# Mutating an antibody against an anti-sigma factor antagonist

The target is an anti-sigma factor antagonist from Acidimicrobiia, possibly a single domain of it: MTQPEDLLTIETSDHGLRAVGEIDAHTAPTLAAAIDAAAPTVRLDLSGVEFVDSSGLRVLIDAHQRLQEAGGSLTLATPSAAVRRLLEISGVDDYLVVEA

The starting antibody Fv has a heavy chain (HC) and a light chain (LC), each numbered sequentially: VH: DVQLQESGPSLVKPSQTLSLTCSVTGDSVTSHLKSWIRKFPGNRLEYMGYVDTEGETFYNPSLKSRISITRDTSKNQYYLDLNSVTTEDTATYYCANGVYPYWGQGTLVTVSA VL: DIVLTQSPATLSVTPGNSVSLSCRASQSVEYLLHWYQQKSHESPRLLIKFAKYSDSGIPSRFSGSGSGTDFTLSINSVETEDFGMYFCQQTYSEPLTFGGGTKLEIK

Predicted starting complex, target first:
């Protein structure tokens, strides 16, 4: 039986975290926990992320704030064109660091 | 850091095209989404549209096909063209870096015969 | 289009008192709601982003709250430099829209 959080896989490496799947209200707790475990400085590779909704954006915003309060940061890497556009039109890319 | 400066005519006749330039300093015109926003007499704000980092545009449907936003990366500028203006287009026009954070000083454009 | 309705339209206050400004959205904008201050002859200045996070350099007497459709900007102990216009803006759905503004003036 597939649980909602099974739609997102978090991979760890020497370079940070890589998310694979979808980031939404059902999978956001899994992502938040992974970011917190890798605090205070987290690089999150979004190359495997097919979908992010507003709940996903909130997790990223709130996680960045928590990491900054702990003296660190959240950096997003390799978002798809669709995810990058979502970050731009919501204004999230002006708040979070998105790698070039 | 990033500075945005609007320039262009302060008076435009009805039916003409309003053309404004935003000069960007302290950052690249392509580093963030660039917007045009206007403030009408009576303090109503309207988000006119943007050009994103990839050069794709969005225009407020209220402006339909009258609006064009373009950019010139070699001059580090982006532009607003608003066709077929009427007196209802009288407003202070702002260029802005991003969809919400940082605005230029604004330029008043009056549309009058 | 998402309509943002700000109230009151004008708020007269004596410096030292606290005030709350309301922004109500015609449909949920979740937390993608931002607050600006615009003083006479100045450009709008970002105060609060994403409903509750202060922009860099904003005095702590400014705070934001709410989500969905009902949002509040609070100013604890208003100072004379706080008088001016306050606007909310949503970035949830295109076209991006602003509220009609609240004028904060000295009583």
């Amino acid at each position: 039986m597939t649980q909602p959080e099974d739609l997102l896989t978090i991979e760890t490496s020497d370079h940070g975290l890589r998310a694979v799947g979808e980031i939404d209200a059902h999978t956001a707790p899994t992502l938040a926990a992974a970011i917190d475990a890798a605090a205070p400085t987290v690089r999150l590779d979004l190359s495997g992320v097919e979908f992010v909704d507003s709940s996903g954006l909130r997790v990223l915003i709130d996680a960045h704030q928590r990491l900054q309060e702990a003296g660190g940061s959240l950096t997003l890497a390799t978002p798809s064109a669709a995810v990058r556009r979502l970050l731009e039109i919501s204004g999230v890319d002006d708040y979070l660091v998105v790698e070039a | 850091d990033v500075q945005l400066q609007e320039s262009g005519p302060s008076l435009v006749k009805p039916s003409q095209t309003l053309s404004l330039t935003c000069s960007v300093t302290g950052d690249s015109v392509t580093s963030h989404l660039k917007s045009w926003i206007r403030k009408f007499p009576g303090n109503r704000l309207e988000y006119m549209g943007y050009v994103d980092t990839e050069g794709e545009t969005f225009y407020n449907p209220s402006l339909k096909s009258r609006i064009s936003i373009t950019r010139d990366t070699s001059k580090n500028q982006y532009y607003l063209d608003l066709n077929s203006v009427t007196t209802e287009d009288t407003a202070t026009y702002y260029c802005a870096n991003g969809v919400y954070p940082y605005w230029g000083q604004g330029t008043l454009v009056t549309v009058s015969a | 289009d998402i309509v943002l309705t700000q109230s009151p339209a004008t708020l007269s206050v004596t410096p030292g008192n606290s005030v709350s400004l309301s922004c109500r959205a015609s449909q949920s904008v979740e937390y993608l709601l931002h607050w600006y201050q615009q003083k006479s002859h100045e450009s709008p200045r970002l105060l609060i982003k994403f409903a509750k996070y202060s922009d860099s350099g904003i005095p702590s007497r400014f705070s934001g709250s709410g989500s969905g459709t009902d949002f509040t900007l609070s100013i604890n102990s208003v100072e004379t430099e706080d008088f001016g216009m306050y606007f909310c803006q949503q970035t949830y759905s295109e076209p991006l829209t602003f509220g009609g503004g609240t004028k904060l003036e000295i009583k």

All structures and binding effects here come from computation, not experiment.

## CDR2 of each chain

Step 1 puts glutamate in place of HC Tyr50, which packs against target Ile89, and lysine in place of LC Tyr53, which lies against target Ile61 and Gln65 and hydrogen-bonds to Asp62. The pair is predicted to be strongly affinity-reducing. No reliable pose emerges, perhaps because charges suit these nonpolar contacts poorly. The starting design remains the current lead, which changes only when a step improves on it.

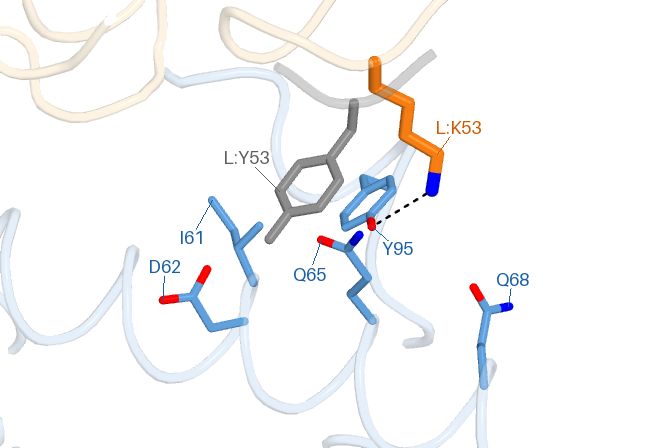
Lysine in place of LC Tyr53 near target Ile61, Asp62, Gln65 and Tyr95, with the old side chain gray, the new one orange and target residues blue. Each close-up shows one of several predicted models, with close polar atoms joined by dashes; a bond that most other predictions lack is treated as absent in the text.

Step 2 tries alanine in place of that same LC Tyr53. In the predictions, this underperforms the current lead. Alanine touches target Tyr95 but gives up Ile61, Asp62 and Gln65, suggesting that a methyl group covers too little surface.

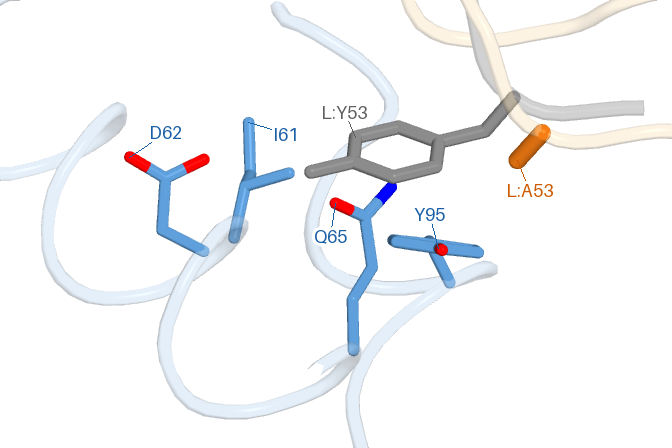
Alanine in place of LC Tyr53, with target Ile61, Asp62, Gln65 and Tyr95.

Step 3 puts leucine in place of HC Asp52, which forms a salt bridge with target Arg85 but sits close to the like-charged Glu88. Predicted target engagement is greatly improved, and this becomes the current lead. Leucine packs against target Arg85, Glu88 and Ile89, while HC Glu56 takes over the salt bridge. The gain probably comes from trading repulsion for packing, since even charged side chains offer nonpolar stems.

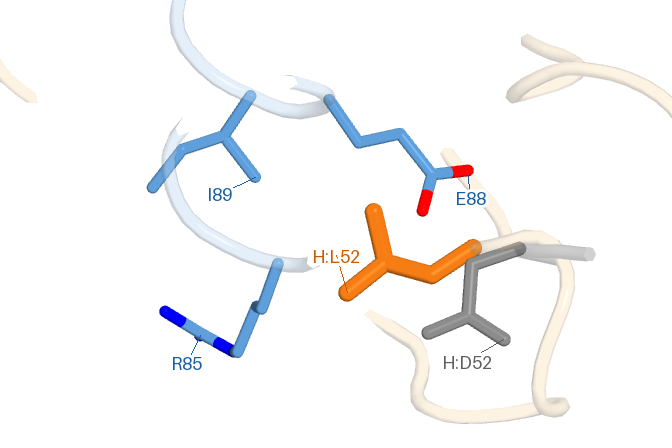
Leucine in place of HC Asp52, with target Arg85, Glu88 and Ile89.

Step 4 tests glutamine in place of LC Tyr53, still the partner of target Ile61, Asp62 and Gln65. Predicted binding is much weaker. Glutamine hydrogen-bonds to target Gln65 and Tyr95, but these bonds apparently cannot replace the ring's packing.

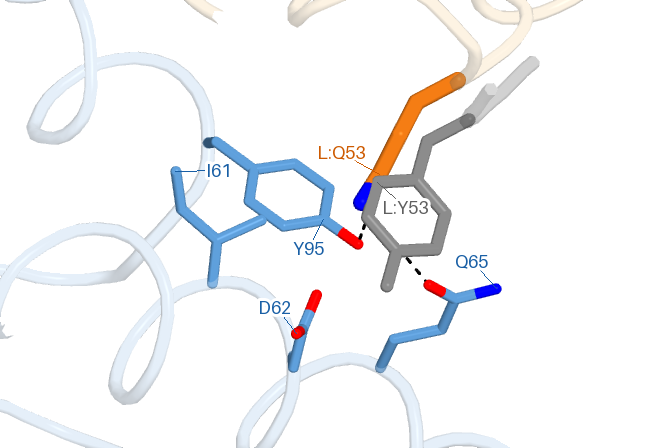
Glutamine in place of LC Tyr53, with target Ile61, Asp62, Gln65 and Tyr95.

Step 5 puts arginine in place of HC Leu33 (CDR1) and tryptophan in place of HC Leu52, both neighbors of target Glu88. It adds leucine in place of LC Phe50, which covers target Ile61 and Tyr95, and histidine in place of LC Tyr53. The modelled complex appears far less stable than the current lead. It has no dependable pose, so there are no contacts to explain why.

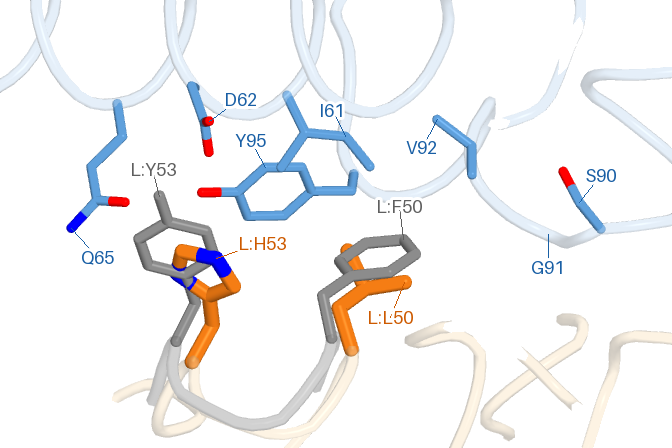
Histidine in place of LC Tyr53 and leucine in place of LC Phe50, near target Ile61, Gln65 and Tyr95.

Step 6 repeats leucine in place of LC Phe50. It adds serine in place of HC Glu56, the partner of target Arg85, and in CDR3, isoleucine in place of HC Val99, which touches target Ile89, and arginine in place of HC Tyr100, which rests on target Gly91 and Asp94. The variant is predicted to bind far less tightly than the current lead. The pose shifts, and although the arginine pairs with Asp94, the serine loses Arg85, the isoleucine moves to Gly91 and the leucine misses Tyr95. Any of these could contribute.

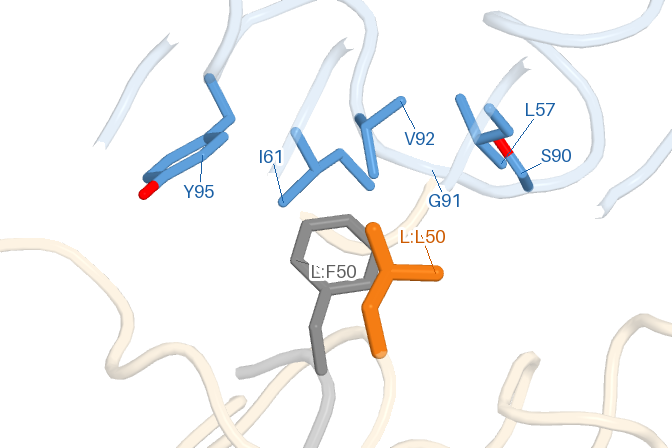
Leucine in place of LC Phe50, with target Ile61, Val92 and Tyr95.

Step 7 puts histidine in place of LC Lys52, which grazes target Asp62, and isoleucine in place of LC Tyr53. The pair is predicted to be affinity-enhancing and joins the current lead. Histidine only brushes target Asp62 and Gln65, while isoleucine packs against Gln65 and Tyr95. A substantial nonpolar side chain may suit LC position 53, though neither mutation is tested alone.

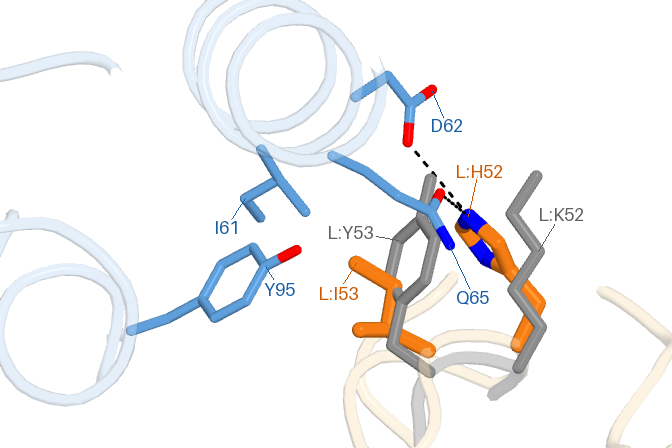
Isoleucine in place of LC Tyr53 and histidine in place of LC Lys52, with target Ile61, Asp62, Gln65 and Tyr95.

## The HC loops around target Glu88 and Asp94

Step 8 puts arginine in place of HC Leu33 and histidine in place of HC Leu52, both packed against target Glu88. Near target Asp94, it puts arginine in place of HC Gly98 and lysine in place of HC Tyr100. The set is predicted to underperform the current lead badly. HC Arg98 gains a salt bridge with Asp94, but the histidine scarcely reaches Glu88 and the lysine holds no steady contact. Lost packing seems to outweigh the added charge pairing.

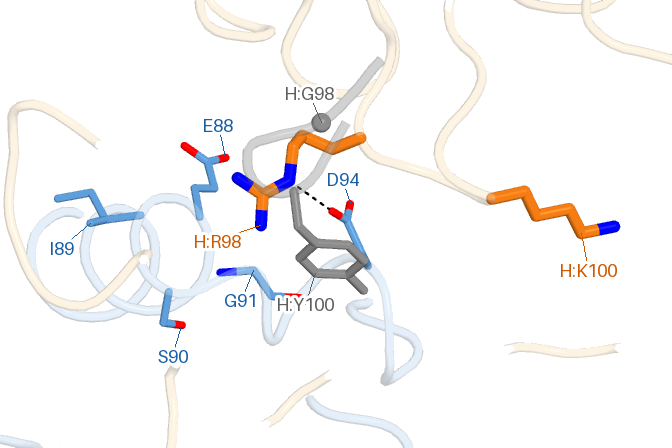
Lysine in place of HC Tyr100 and arginine in place of HC Gly98 near target Gly91 and Asp94, with the old binder laid onto the new pose.

Step 9 again has arginine in place of HC Leu33. It adds glycine in place of HC Tyr50, aspartate in place of HC Gly98 and valine in place of LC Leu32, which lightly touch target Ile89, Asp94 and Ser90, respectively. Modelled engagement is sharply reduced. The arginine bonds to the target backbone at Glu88 and Ile89, but the glycine and aspartate find no steady partner. The pose shifts and HC Tyr100 loses its bond to target Gly91, which may be part of the cost.

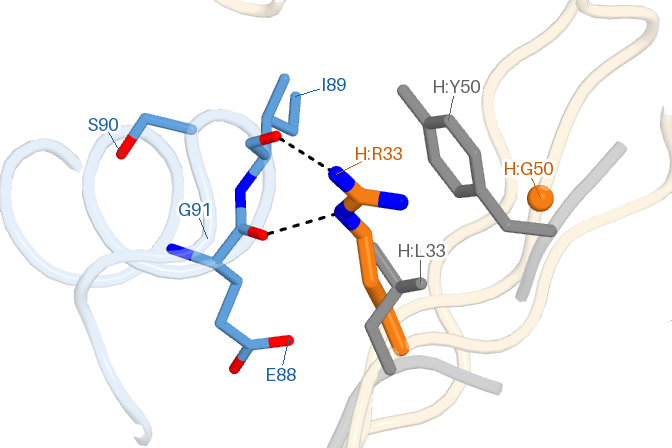
Arginine in place of HC Leu33 and glycine in place of HC Tyr50, near target Glu88 and Ile89.

Step 10 puts valine in place of HC Thr53, which hydrogen-bonds to target Glu88, and threonine in place of HC Val99, beside target Ile89. It also puts leucine in place of LC Phe50 and methionine in place of LC Ile53, both against target Tyr95. Computed binding is much weaker. The threonine gains a bond to Ile89's backbone, but valine has no hydroxyl for Glu88, leucine loses target Ile61 and methionine loses Gln65. The losses plausibly add up.

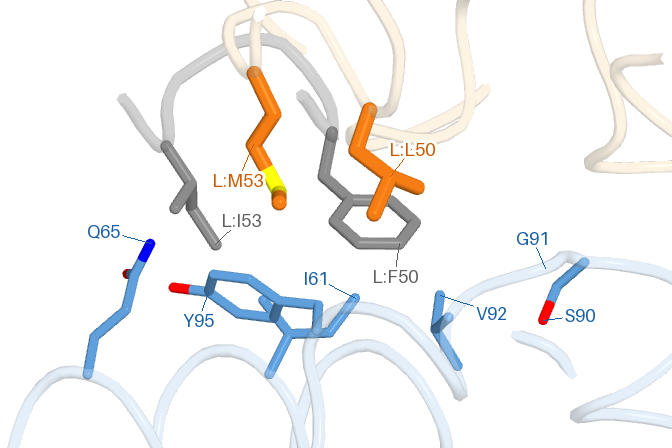
Leucine in place of LC Phe50 and methionine in place of LC Ile53, with target Ile61, Gln65, Val92 and Tyr95.

## LC CDR1 and its partners across the interface

Step 11 puts isoleucine in place of LC Glu30, which hydrogen-bonds to target Ser54, and valine in place of LC Ile53, which contacts target Gln65 and Tyr95. The predicted complex looks much less stable than the current lead. In a shifted pose, isoleucine lies against target Arg58, valine keeps only Tyr95, and LC Tyr31 also leaves Ser54. A polar anchor at Ser54 may help hold this loop.

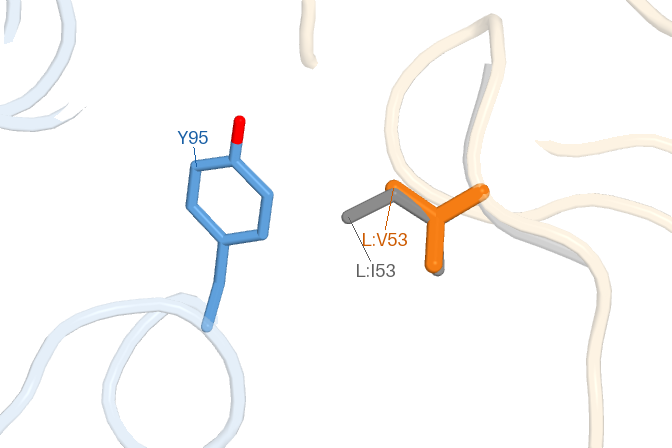
Valine in place of LC Ile53 beside target Tyr95, with the old binder laid onto the new pose.

Step 12 puts tyrosine in place of HC Leu33 and aspartate in place of HC Thr53, both at target Glu88. It adds aspartate in place of HC Tyr100, at target Gly91 and Asp94, and leucine in place of LC Phe50. This variant is expected to bind far less tightly than the current lead. The tyrosine reaches target Ile89, but HC Asp53 faces the like charge of Glu88, HC Asp100 loses steady contact and the leucine loses Ile61. Acids beside target acids are a likely liability.

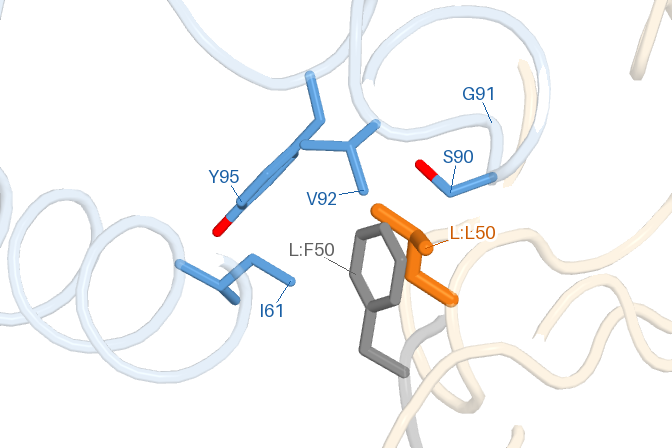
Leucine in place of LC Phe50, near target Ile61, Gly91, Val92 and Tyr95.

Step 13 puts leucine in place of HC Tyr100, at target Gly91 and Asp94, and aspartate in place of LC Tyr31, which spans target Ser54, Arg58 and Ile61. The pair is predicted to be affinity-neutral and is not kept. Leucine preserves the packing on Gly91 and Asp94, so a ring may be dispensable there. Aspartate trades broad contact for a salt bridge with Arg58.

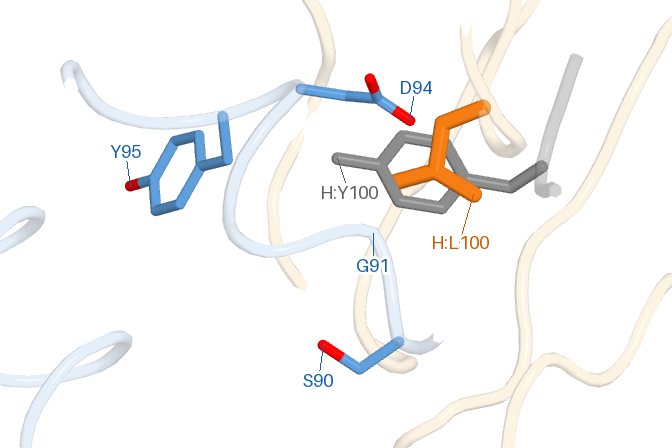
Leucine in place of HC Tyr100, with target Gly91, Asp94 and Tyr95.

Step 14 puts valine in place of HC Thr53 and leucine in place of LC Glu30, residues that hydrogen-bond to target Glu88 and Ser54, respectively. In the model, this falls far short of the current lead. Both side-chain bonds vanish and the pose shifts, with leucine settling on target Arg58 and Ile61. As in steps 10 and 11, these positions appear to need polar groups.

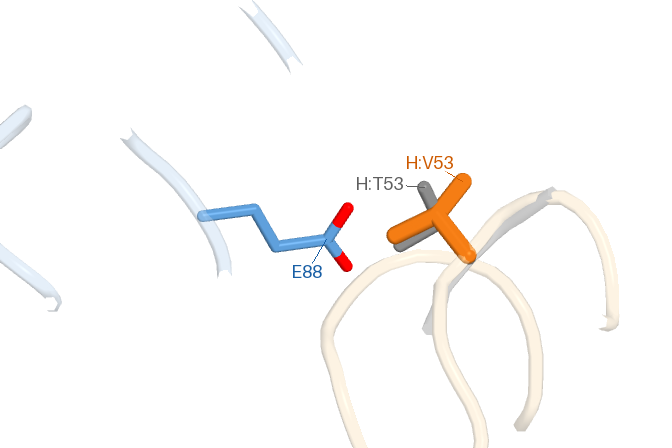
Valine in place of HC Thr53 beside target Glu88, with the old binder laid onto the new pose.

Step 15 puts serine in place of HC Thr53 and aspartate in place of LC Glu30, the same hydrogen-bonding pair. It adds glycine in place of HC Val99, at target Ile89, and phenylalanine in place of LC Tyr31, along target Ser54, Arg58 and Ile61. Predicted engagement improves, making this the current lead. Serine keeps the bonds to target Glu88, and aspartate holds Ser54 while adding a salt bridge with Arg58. Phenylalanine extends the packing to target Leu57. Glycine makes little contact, but HC Leu33 and HC Tyr50 now pack against Ile89. The credit cannot be divided among these mutations.

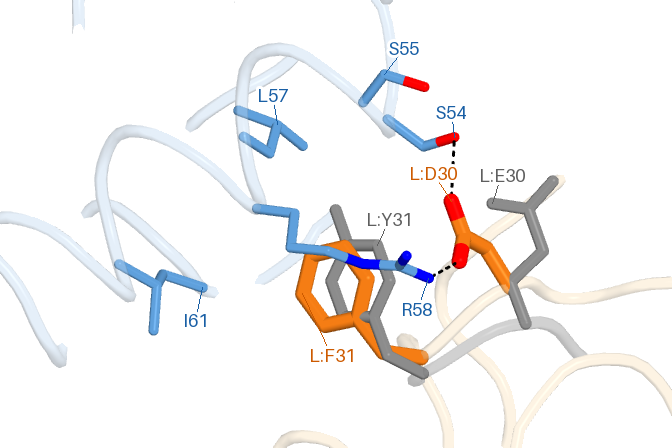
Phenylalanine in place of LC Tyr31 and aspartate in place of LC Glu30, with target Ser54, Leu57, Arg58 and Ile61.

## Around target Arg84, Arg85 and Tyr95

Step 16 puts tyrosine in place of HC Glu54, which packs against target Arg84 and forms a salt bridge with it. Predicted binding is about the same, so the glutamate stays. Tyrosine keeps the packing, suggesting that this salt bridge is replaceable.

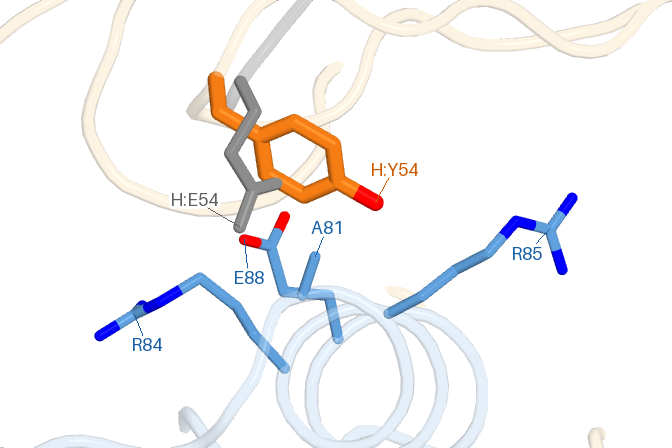
Tyrosine in place of HC Glu54, with target Arg84, Arg85 and Glu88.

Step 17 puts tyrosine in place of HC Leu52 and tryptophan in place of LC Glu94 (CDR3), both partners of target Arg85. It adds methionine in place of framework residue LC Lys49 and isoleucine in place of LC Phe50, both on target Tyr95. The computed complex appears far less stable than the current lead. Tyrosine and methionine keep the old contacts, but isoleucine loses Tyr95 and tryptophan forfeits a salt bridge with Arg85, making those two the likelier causes.

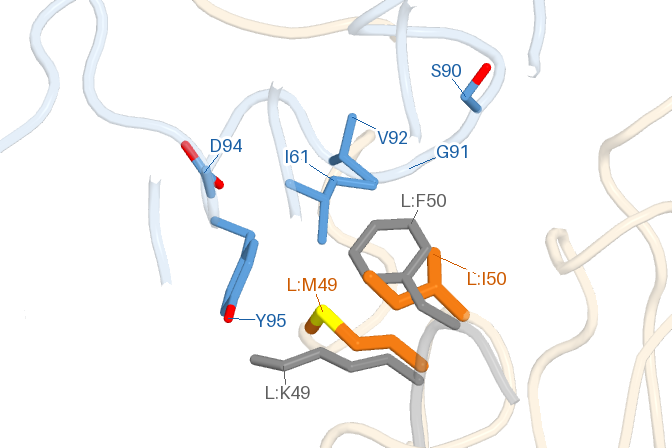
Isoleucine in place of LC Phe50 and methionine in place of LC Lys49, near target Ile61, Val92 and Tyr95.

Step 18 tries leucine alone in place of LC Lys49, against target Tyr95. The variant is predicted to bind about as tightly as the current lead and is not kept. Leucine also packs against Tyr95, so the lysine probably contributes through its carbon chain more than its charge.

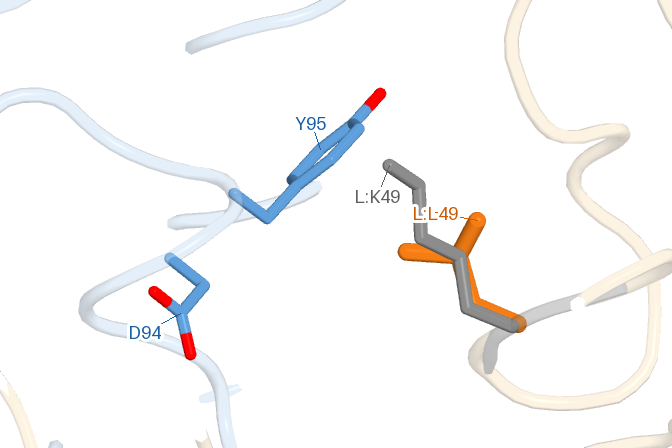
Leucine in place of LC Lys49, with target Asp94 and Tyr95.

## The whole interface

The best design is that of step 15, carrying HC Leu52, Ser53 and Gly99 and LC Asp30, Phe31, His52 and Ile53. It has a confidently modelled interface and is predicted to bind far better than the start.

Its sequence is: VH: DVQLQESGPSLVKPSQTLSLTCSVTGDSVTSHLKSWIRKFPGNRLEYMGYVLSEGETFYNPSLKSRISITRDTSKNQYYLDLNSVTTEDTATYYCANGGYPYWGQGTLVTVSA VL: DIVLTQSPATLSVTPGNSVSLSCRASQSVDFLLHWYQQKSHESPRLLIKFAHISDSGIPSRFSGSGSGTDFTLSINSVETEDFGMYFCQQTYSEPLTFGGGTKLEIK

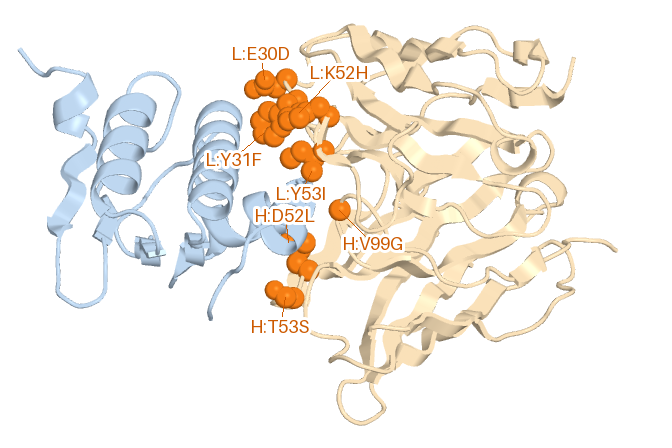
The final complex, with the target pale blue, the binder pale orange and side chains that differ from the start as orange spheres.

On this mostly helical site, the predictions favor nonpolar packing held by a few polar anchors. Target Leu57, Ile61, Val92 and Tyr95 are best covered by rings at LC positions 31 and 50 and a sizable nonpolar residue, such as isoleucine, at LC 53. Around target Glu88 and Ile89, the favored set is leucine at HC 33 and 52, tyrosine at HC 50 and a hydroxyl at HC 53. HC 100 suits a large uncharged side chain over target Gly91 and Asp94. Acids fit at LC 30, facing target Ser54 and Arg58, and at HC 56 and LC 94, facing target Arg85. HC 54 and LC 49 tolerate some change.

The predictions disfavor acids beside target Glu88 or Asp94, and alanine or glutamine at LC 53. On evidence from combined mutations only, they also argue against charges at HC 33 or 100, nonpolar side chains at HC 53 or LC 30, and removing the ring of LC Phe50.